Q: The target is thioredoxin from Candidatus Thioglobus sp.: MIKKIVKLSSASCSPCKQYEPIFNSFKSELESLGWTIEILDVTEDRGGAYAQKYGVRGVPATLIIEEGKDPVVKMGVVNSVSDLLDS

The starting nanobody, numbered sequentially along its chain, is: QVQLVESGGGLVQAGGSLRLSCAASGSNFRNSELGWYRQAPGKQRELVATITSGGSTRYADSVKGRFTISRDNAKNTVYLQMNSLKPEDTAVYYCRHLEDGTYIMEIYWGQGTQVTVSS

The two are predicted to dock like this:
């Protein structure tokens, strides 16, 4: 069963640097809720493929991918698990 | 709004060369990160090359030594010089532009240009 969160960023992305410590502060909570987490750079093959597949037009972006549900794309900085998982 | 116009694709024999161009308008080009991607029929889009605002480059292993990415900030244009072309290089090639912003770095794509390498 797929239950995955993908955080898309780029090394040259200033707002991505702001998001990094915020996301890291709640990463363990997401893992305890059963989410598999990938952190990917959109300039590399895997990160770029995710951006294309899900129509992501900017970074930072957080993808919430769950089997049997439409994927959710959260653009920009998301400050909490509840904001991230609240559709 | 950033607009990207790609050119230079076409049909070429194996061992030949092509130079792709991507002209950008409406962008802060000097401070942008640029790249080339390609997509062959039935395959996922893959990275070919990137170039940072500072000029640092990165290449996919499959193209190292054969392809060169470069930028001309005066012309707002990124190039991909493709030498020693192989049939496996046949794909639609896309220019990608990352436009830095305060709250989000925006990702822009060109329309794509076809490269066909015949044996």
């Amino acid at each position: 069963m797929i239950k995955k969160i993908v955080k898309l960023s780029s090394a040259s992305c200033s707002p991505c640097k702001q998001y990094e410590p915020i996301f890291n502060s709640f990463k363990s909570e997401l893992e305890s809720l059963g989410w598999t987490i990938e952190i990917l750079d959109v300039t590399e093959d895997r990160g770029g493929a995710y951006a294309q597949k899900y129509g992501v037009r900017g970074v930072p972006a957080t993808l919430i991918i769950e089997e049997g549900k439409d994927p959710v794309v959260k653009m920009g900085v998301v400050n909490s698990v509840s904001d991230l998982l609240d559709s | 709004q950033v607009q990207l116009v790609e050119s230079g694709g076409g049909l070429v024999q194996a061992g030949g060369s092509l130079r792709l161009s991507c002209a950008a308008s409406g962008s802060n080009f000097r401070n942008s990160e640029l790249g080339w991607y390609r997509q062959a029929p039935g395959k996922q889009r893959e990275l070919v090359a990137t170039i940072t605002s500072g000029g640092s480059t990165r290449y996919a292993d499959s193209v190292k030594g054969r392809f060169t990415i470069s930028r001309d900030n005066a012309k707002n244009t990124v190039y991909l010089q493709m030498n020693s072309l192989k049939p496996e290089d046949t794909a639609v090639y896309y220019c990608r532009h990352l436009e830095d912003g305060t709250y989000i770095m925006e990702i822009y794509w060109g329309q794509g240009t076809q490269v066909t390498v015949s044996s």

A: All structures and effects here are predicted by computation, not measured in experiments.

Q: Do Arg58→His, Arg96→Ile and Leu98→Ala together increase binding, decrease it or leave it unchanged?

A: They are predicted to decrease it. In the binder, Arg58 of CDR2 grazes the target's Thr43 and Glu44. In CDR3, Arg96 rests against target Thr43, and Leu98 brushes Ser10 and Thr43. The mutant cannot be placed reliably, so its contacts are unknown, and the starting design remains the parent sequence.

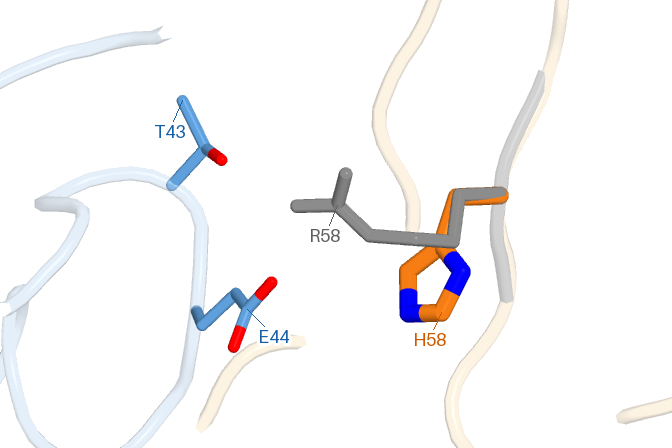
Arg58→His near target Thr43 and Glu44, overlaid on the parent's pose, with the old side chain gray, the new one orange and target residues blue. In every panel, a dashed line is a polar contact in that particular model; some don't hold up in repeat predictions, and the text doesn't count them.

Q: After Arg58→Tyr, Asp100→Gly and Thr102→Asp, does the binder attach better?

A: No, it is predicted to attach less well. Besides Arg58, this alters CDR3 where Asp100 skims the target's Ser12 to Pro15 and Thr102 skims Pro15. No dependable binding arrangement emerges, and those faint contacts do not explain the loss.

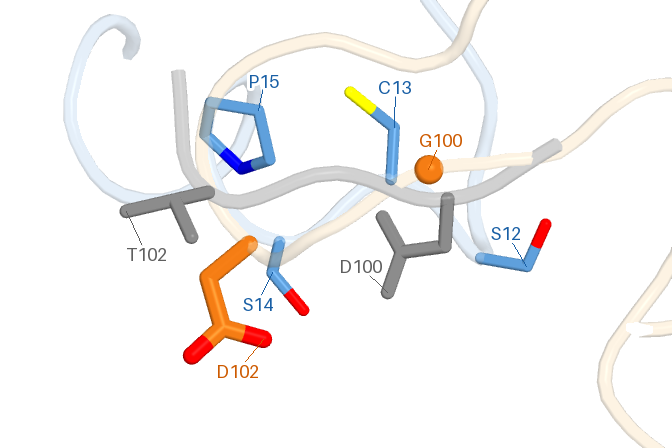
Asp100→Gly and Thr102→Asp beside target Ser12 to Pro15, overlaid on the parent's pose.

Q: Does Ile107→Glu weaken or strengthen the grip?

A: It weakens the predicted grip. Ile107 in CDR3 lies against the target's Arg57 and Gly58, with a backbone-to-backbone hydrogen bond to Arg57. Glutamate might seem a natural partner for arginine, but the mutant has no trustworthy placement. This spot probably needs nonpolar packing more than an opposite charge.

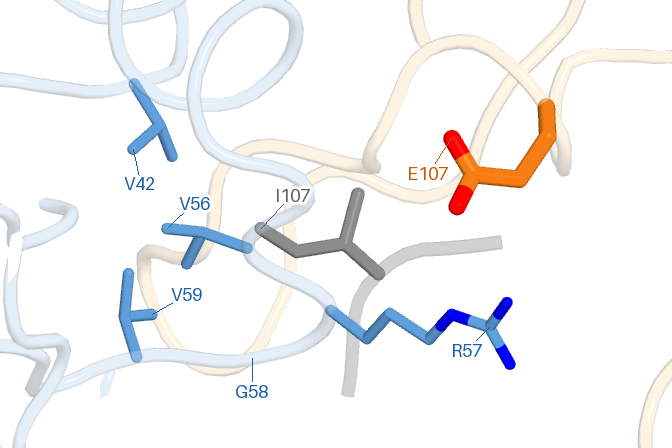
Ile107→Glu near target Val42 and Val56 to Val59, overlaid on the parent's pose.

Q: How do Arg96→Asn and Leu98→Thr compare with the parent sequence?

A: The mutant probably underperforms it. Both binder side chains near target Thr43 become shorter, and the model cannot settle on a complex. Lost reach may matter, though the two effects cannot be separated.

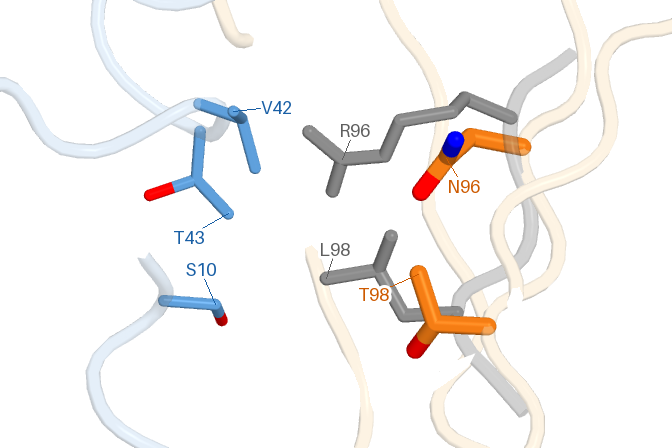
Arg96→Asn and Leu98→Thr near target Ser10, Val42 and Thr43.

Q: How does a mutant with Glu33→Asp and Ile107→Glu fare?

A: It fares worse in the prediction, with its position on the target uncertain. Glu33 in CDR1 hydrogen-bonds to target Ser12, and aspartate offers the same charge with less reach. Since Ile107→Glu is unfavorable alone, this says little about position 33.

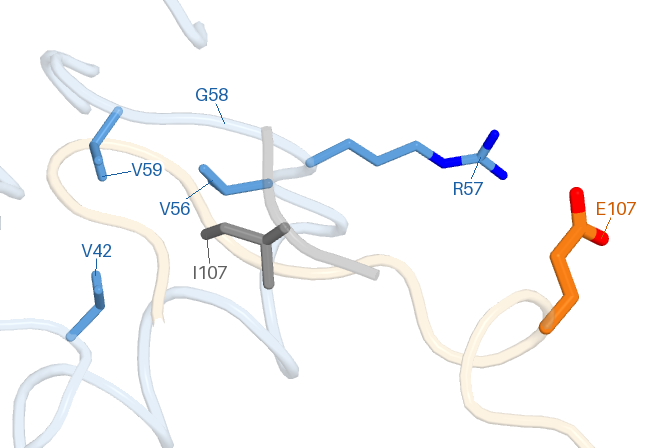
Ile107→Glu from the double mutant, overlaid on the parent's pose near target Val56 to Val59.

Q: In what direction, if any, would Asp100→Asn move binding?

A: Upward, by prediction. Asp100 only brushes the target's Ser12 to Pro15, whereas asparagine hydrogen-bonds to the backbone of Ser12 and Ser14. Its amide is similar in size but uncharged and able to donate hydrogen bonds, which plausibly suits this exposed backbone. This mutant becomes the parent sequence.

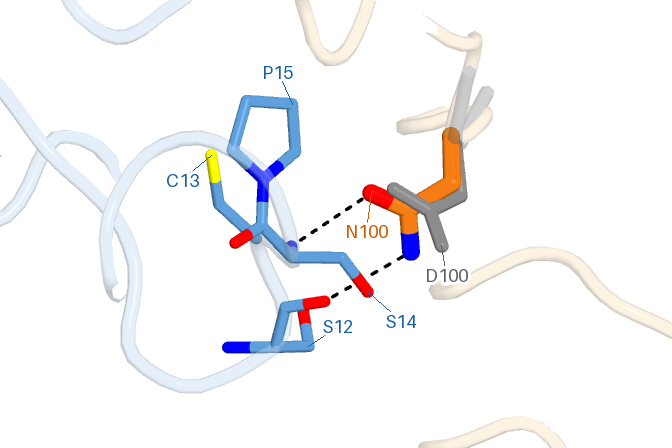
Asp100→Asn beside target Ser12, Cys13, Ser14 and Pro15.

Q: How would you classify binding after Arg58→Tyr, Leu98→Ile and Tyr103→Ser?

A: Greatly decreased, in the model. In the current parent sequence, Arg58 forms a salt bridge with target Glu44, which tyrosine cannot make. Leu98 lightly meets target Ser10, Ser12 and Thr43, and Tyr103 in CDR3 grazes Pro15, Pro60 and Gly76. No credible complex appears, so the missing charge is only one possible cause.

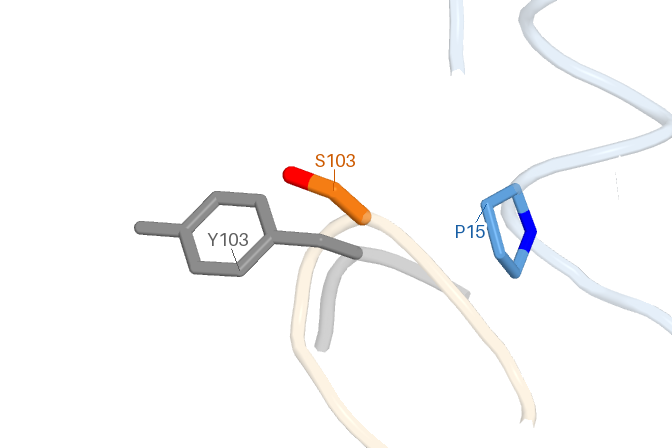
Tyr103→Ser near target Pro15.

Q: Is attachment better with Arg96→Tyr and Ile104→Ser?

A: No, it is expected to be much poorer, and the binder's placement is unresolved. Arg96 has only slight contact with target Val42 and Thr43 here, while Ile104 in CDR3 presses on target Val59. A small, polar serine would probably cover that valine poorly, though the tyrosine may also contribute.

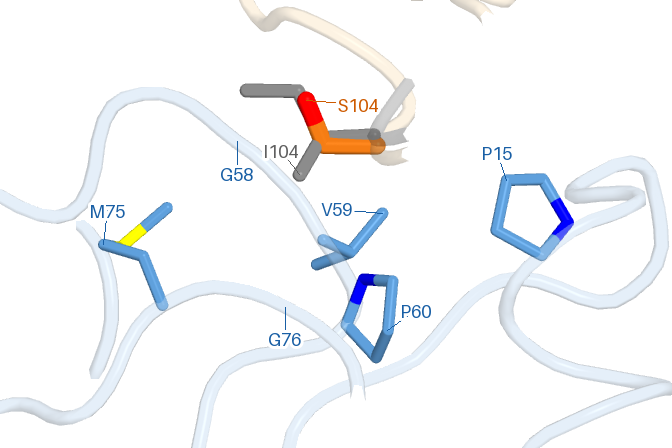
Ile104→Ser near target Val59, Pro60 and Met75.

Q: Do Arg58→Gly, Leu98→Val and Ile104→Asn tighten or loosen the hold?

A: They loosen the predicted hold considerably. Glycine removes the side chain that pairs with target Glu44, valine shortens binder position 98, and asparagine puts a polar group where isoleucine meets target Val59. Any of these could matter, and there is no reliable structure to distinguish them.

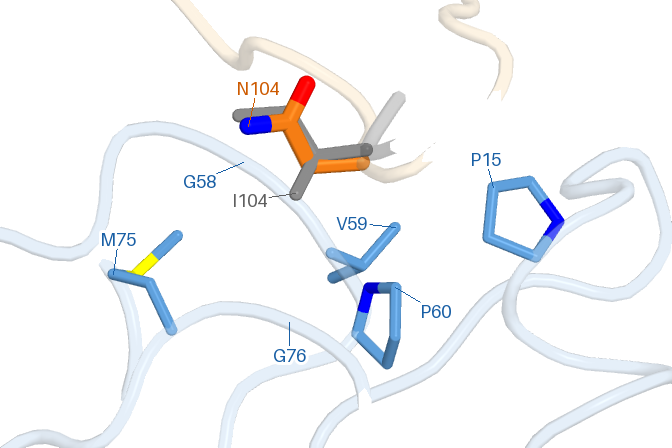
Ile104→Asn near target Gly58, Val59 and Met75.

Q: How do Leu98→His, Gly101→Tyr and Thr102→Tyr measure up against the parent sequence?

A: They probably underperform it by a wide margin. Binder Gly101 and Thr102 just reach target Pro15, and Leu98 is similarly peripheral. The mutant finds no clear seat on the target. Three new rings might crowd or reshape CDR3, but the old contacts cannot establish that.

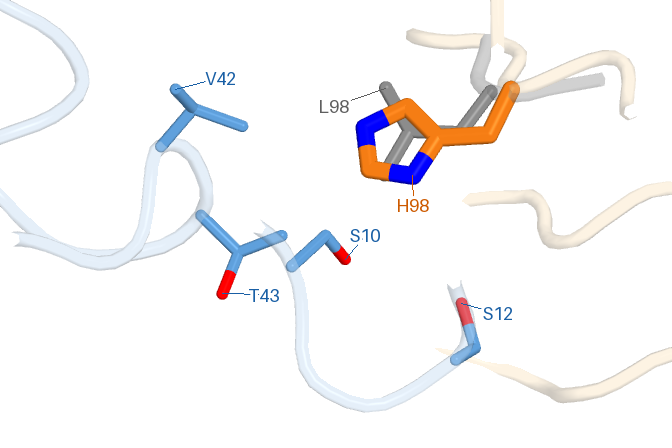
Leu98→His near target Ser10, Ser12, Val42 and Thr43.

Q: How does the binder fare with Tyr103→Arg and Ile104→Leu?

A: It fares better, as modelled. Arg103 grazes target Pro15, Pro60 and Gly76 just as tyrosine does. Leu104 keeps the packing against target Val59 and extends it to Met75. Leucine branches farther from the backbone than isoleucine, which may fit this nonpolar patch better, although neither substitution is isolated. Both enter the parent sequence.

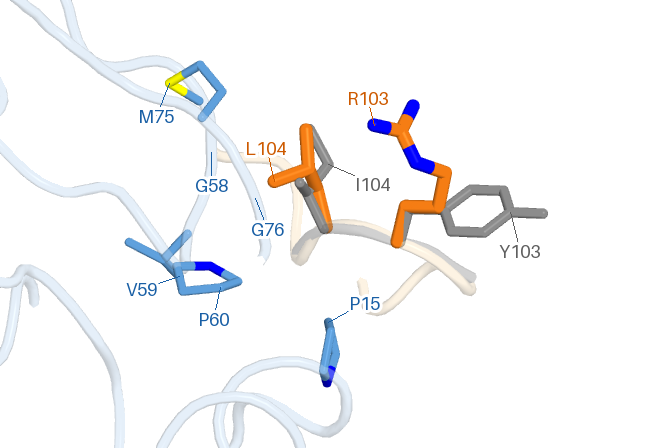
Ile104→Leu and Tyr103→Arg near target Pro15, Val59, Pro60 and Met75.

Q: Which way would Asn100→Glu and Met105→His shift binding?

A: Downward, the prediction says. Asn100 lies against target Ser14 and bonds to the backbone of Ser12 and Ser14, while glutamate keeps no lasting contact. Met105 in CDR3 nestles against target Ser12, Cys13 and Val59. Histidine retains the backbone hydrogen bond to Val59 but packs against Cys13 and Pro15 instead. Either change could account for the decline, and the parent sequence stays.

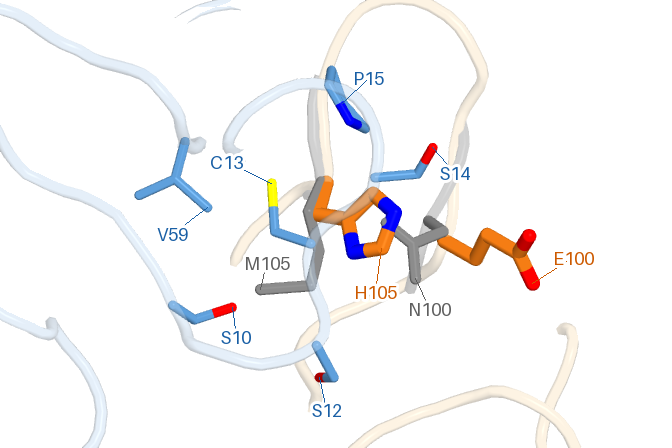
Met105→His and Asn100→Glu near target Ser12 to Pro15 and Val59.

Q: Is binding increased, decreased or unchanged by Leu98→Ile and Thr102→Asp?

A: Sharply decreased, by computation. Ile98 loses leucine's faint contact with target Ser10 and Thr43, while Asp102 still skims Pro15. Elsewhere, binder Arg58 loses its hydrogen bonding to target Thr43 and its salt bridge with Glu44, and framework Arg45 leaves target Gln52. Binder Met105 and Ile107 gain packing against target Ser10 and Val42, respectively, apparently without compensating. Marginal residues may therefore influence how the whole binder sits.

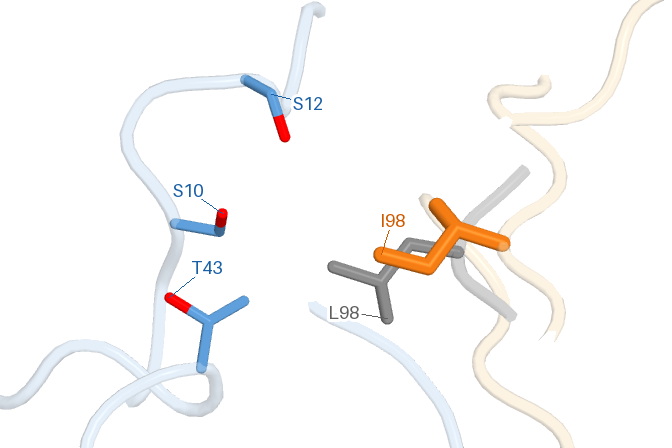
Leu98→Ile near target Ser10, Ser12 and Thr43.

Q: Does the binder attach better after Glu33→Gln and Leu104→Met?

A: No, less well in the model. Gln33 merely brushes target Ser12 and Thr43, losing the hydrogen bond to Ser12. Met104 keeps target Val59 and Met75 and adds Gly58. Binder Arg45 gains a hydrogen bond to target Gln52 and Ile107 reaches target Val42, while Arg58 loses a hydrogen bond to target Thr43. These mixed changes do not clearly explain the result.

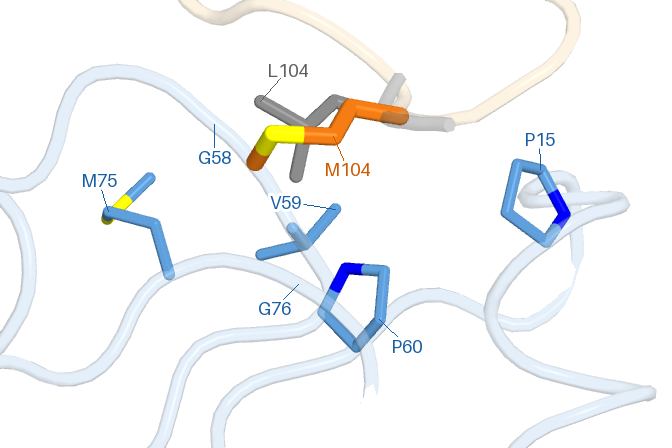
Leu104→Met near target Gly58, Val59 and Met75.

Q: Do Glu33→Ile and Arg58→Lys weaken or strengthen the grip?

A: They strengthen the predicted grip. Yet Ile33 gives up the hydrogen bond to target Ser12, and Lys58 holds none of arginine's contacts with target Thr43 and Glu44. The gains are in the binder's framework, where Leu47 packs against target Asp45 and Trp109 against target Gln52. Binder Glu46 is also no longer close to the like-charged Asp45, though Tyr37 loses its bond to the target's Thr43 backbone. A small repositioning may be responsible, and both substitutions are carried forward.

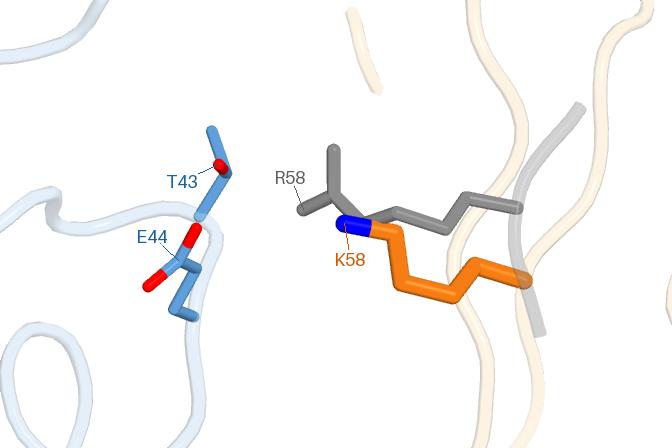
Arg58→Lys near target Thr43 and Glu44.

Q: How do Asn100→Gly and Ile107→Pro compare with the parent sequence?

A: They probably fall far short, and the model offers no convincing complex. Glycine removes the amide that bonds to the backbone of target Ser12 and Ser14. Ile107 packs against target Val42, Arg57 and Gly58, and proline, lacking a backbone NH, could disrupt its main-chain pairing with Arg57.

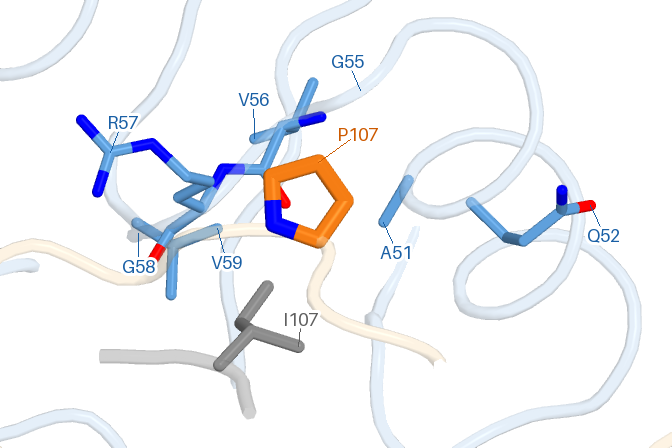
Ile107→Pro near target Gln52 and Gly55 to Val59, overlaid on the parent's pose.

Q: How does the mutant with Asn100→Asp and Leu104→Ile fare?

A: Much worse, according to the prediction. Both positions revert to their starting residues. Asp100 hydrogen-bonds to target Ser14 but not Ser12, and Ile104 keeps target Val59 but loses Met75. Binder Tyr37 regains the target's Thr43 backbone, while Leu47, Arg96 and Trp109 lose their packing or bonding with target Asp45, Val42 and Gln52, respectively. This fits the earlier preference for asparagine and leucine.

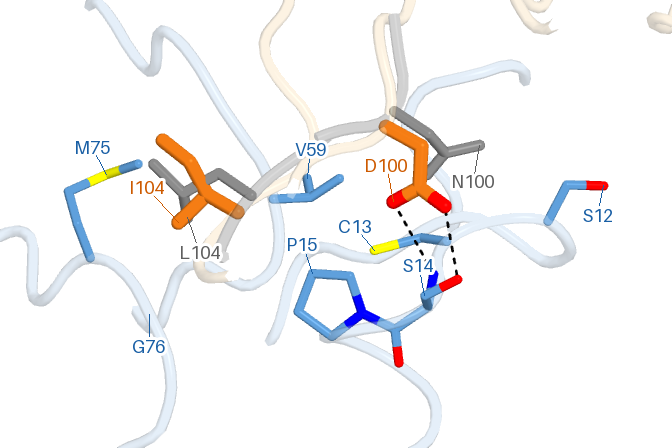
Leu104→Ile and Asn100→Asp near target Ser12, Ser14, Val59 and Met75.

Q: In what direction would Ser32→Ala, Ser53→Ala and Arg103→His move binding?

A: Upward, as computed. Binder positions 32 in CDR1 and 53 in CDR2 make no persistent target contact before or after. His103 grazes target Pro15, Val59 and Pro60, dropping arginine's light contact with Met75 and Gly76. The contacts do not explain the gain. All three substitutions are kept.

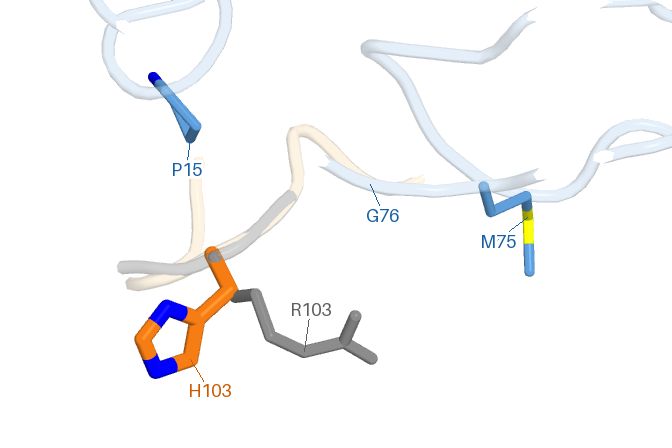
Arg103→His near target Pro15, Met75 and Gly76.

Q: Which design is best overall?

A: That last mutant, predicted to bind far better than the start and with a confidently modelled interface: QVQLVESGGGLVQAGGSLRLSCAASGSNFRNAILGWYRQAPGKQRELVATITAGGSTKYADSVKGRFTISRDNAKNTVYLQMNSLKPEDTAVYYCRHLENGTHLMEIYWGQGTQVTVSS

It carries Ser32→Ala, Glu33→Ile, Ser53→Ala, Arg58→Lys, Asp100→Asn, Tyr103→His and Ile104→Leu.

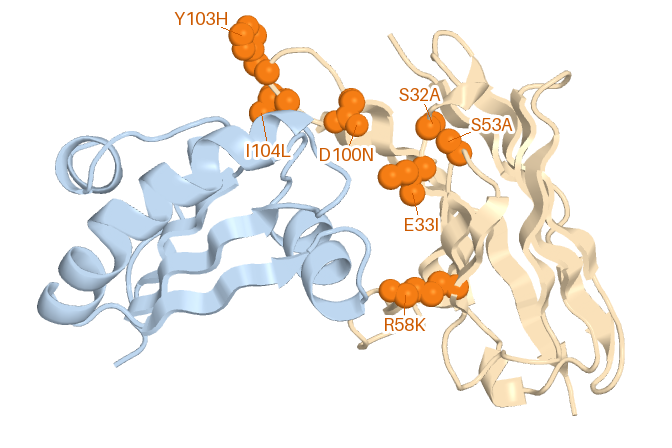
The final complex, with the target pale blue, the binder pale orange and side chains differing from the start as orange spheres.

Q: What does this target want from a binder?

A: The predictions favor a CDR3 that pairs with the target's backbone and covers nearby nonpolar surface. Binder Met105 and Ile107 make main-chain hydrogen bonds to target Val59 and Arg57 while packing against Cys13 and Val56 to Val59. Leucine at binder position 104 spans target Val59 and Met75. At position 100, asparagine's neutral amide bonds to the backbone of target Ser12 and Ser14, the only gain traced to a single substitution.

The binder's framework contributes too: Tyr37 joins CDR3's Arg96 in bonding to the target's Val42 backbone, Leu47 engages target Asp45, and Arg45 and Trp109 rest against target Gln52. A positive side chain appears preferable at binder position 58, where lysine forms a salt bridge with target Glu44 in the final model.

The predictions disfavor glutamate at binder position 107. With less certainty, because the substitutions come in groups, they also argue against proline there, small polar residues at 104, glycine or glutamate at 100, and replacing Arg96, Leu98, Thr102 or Met105.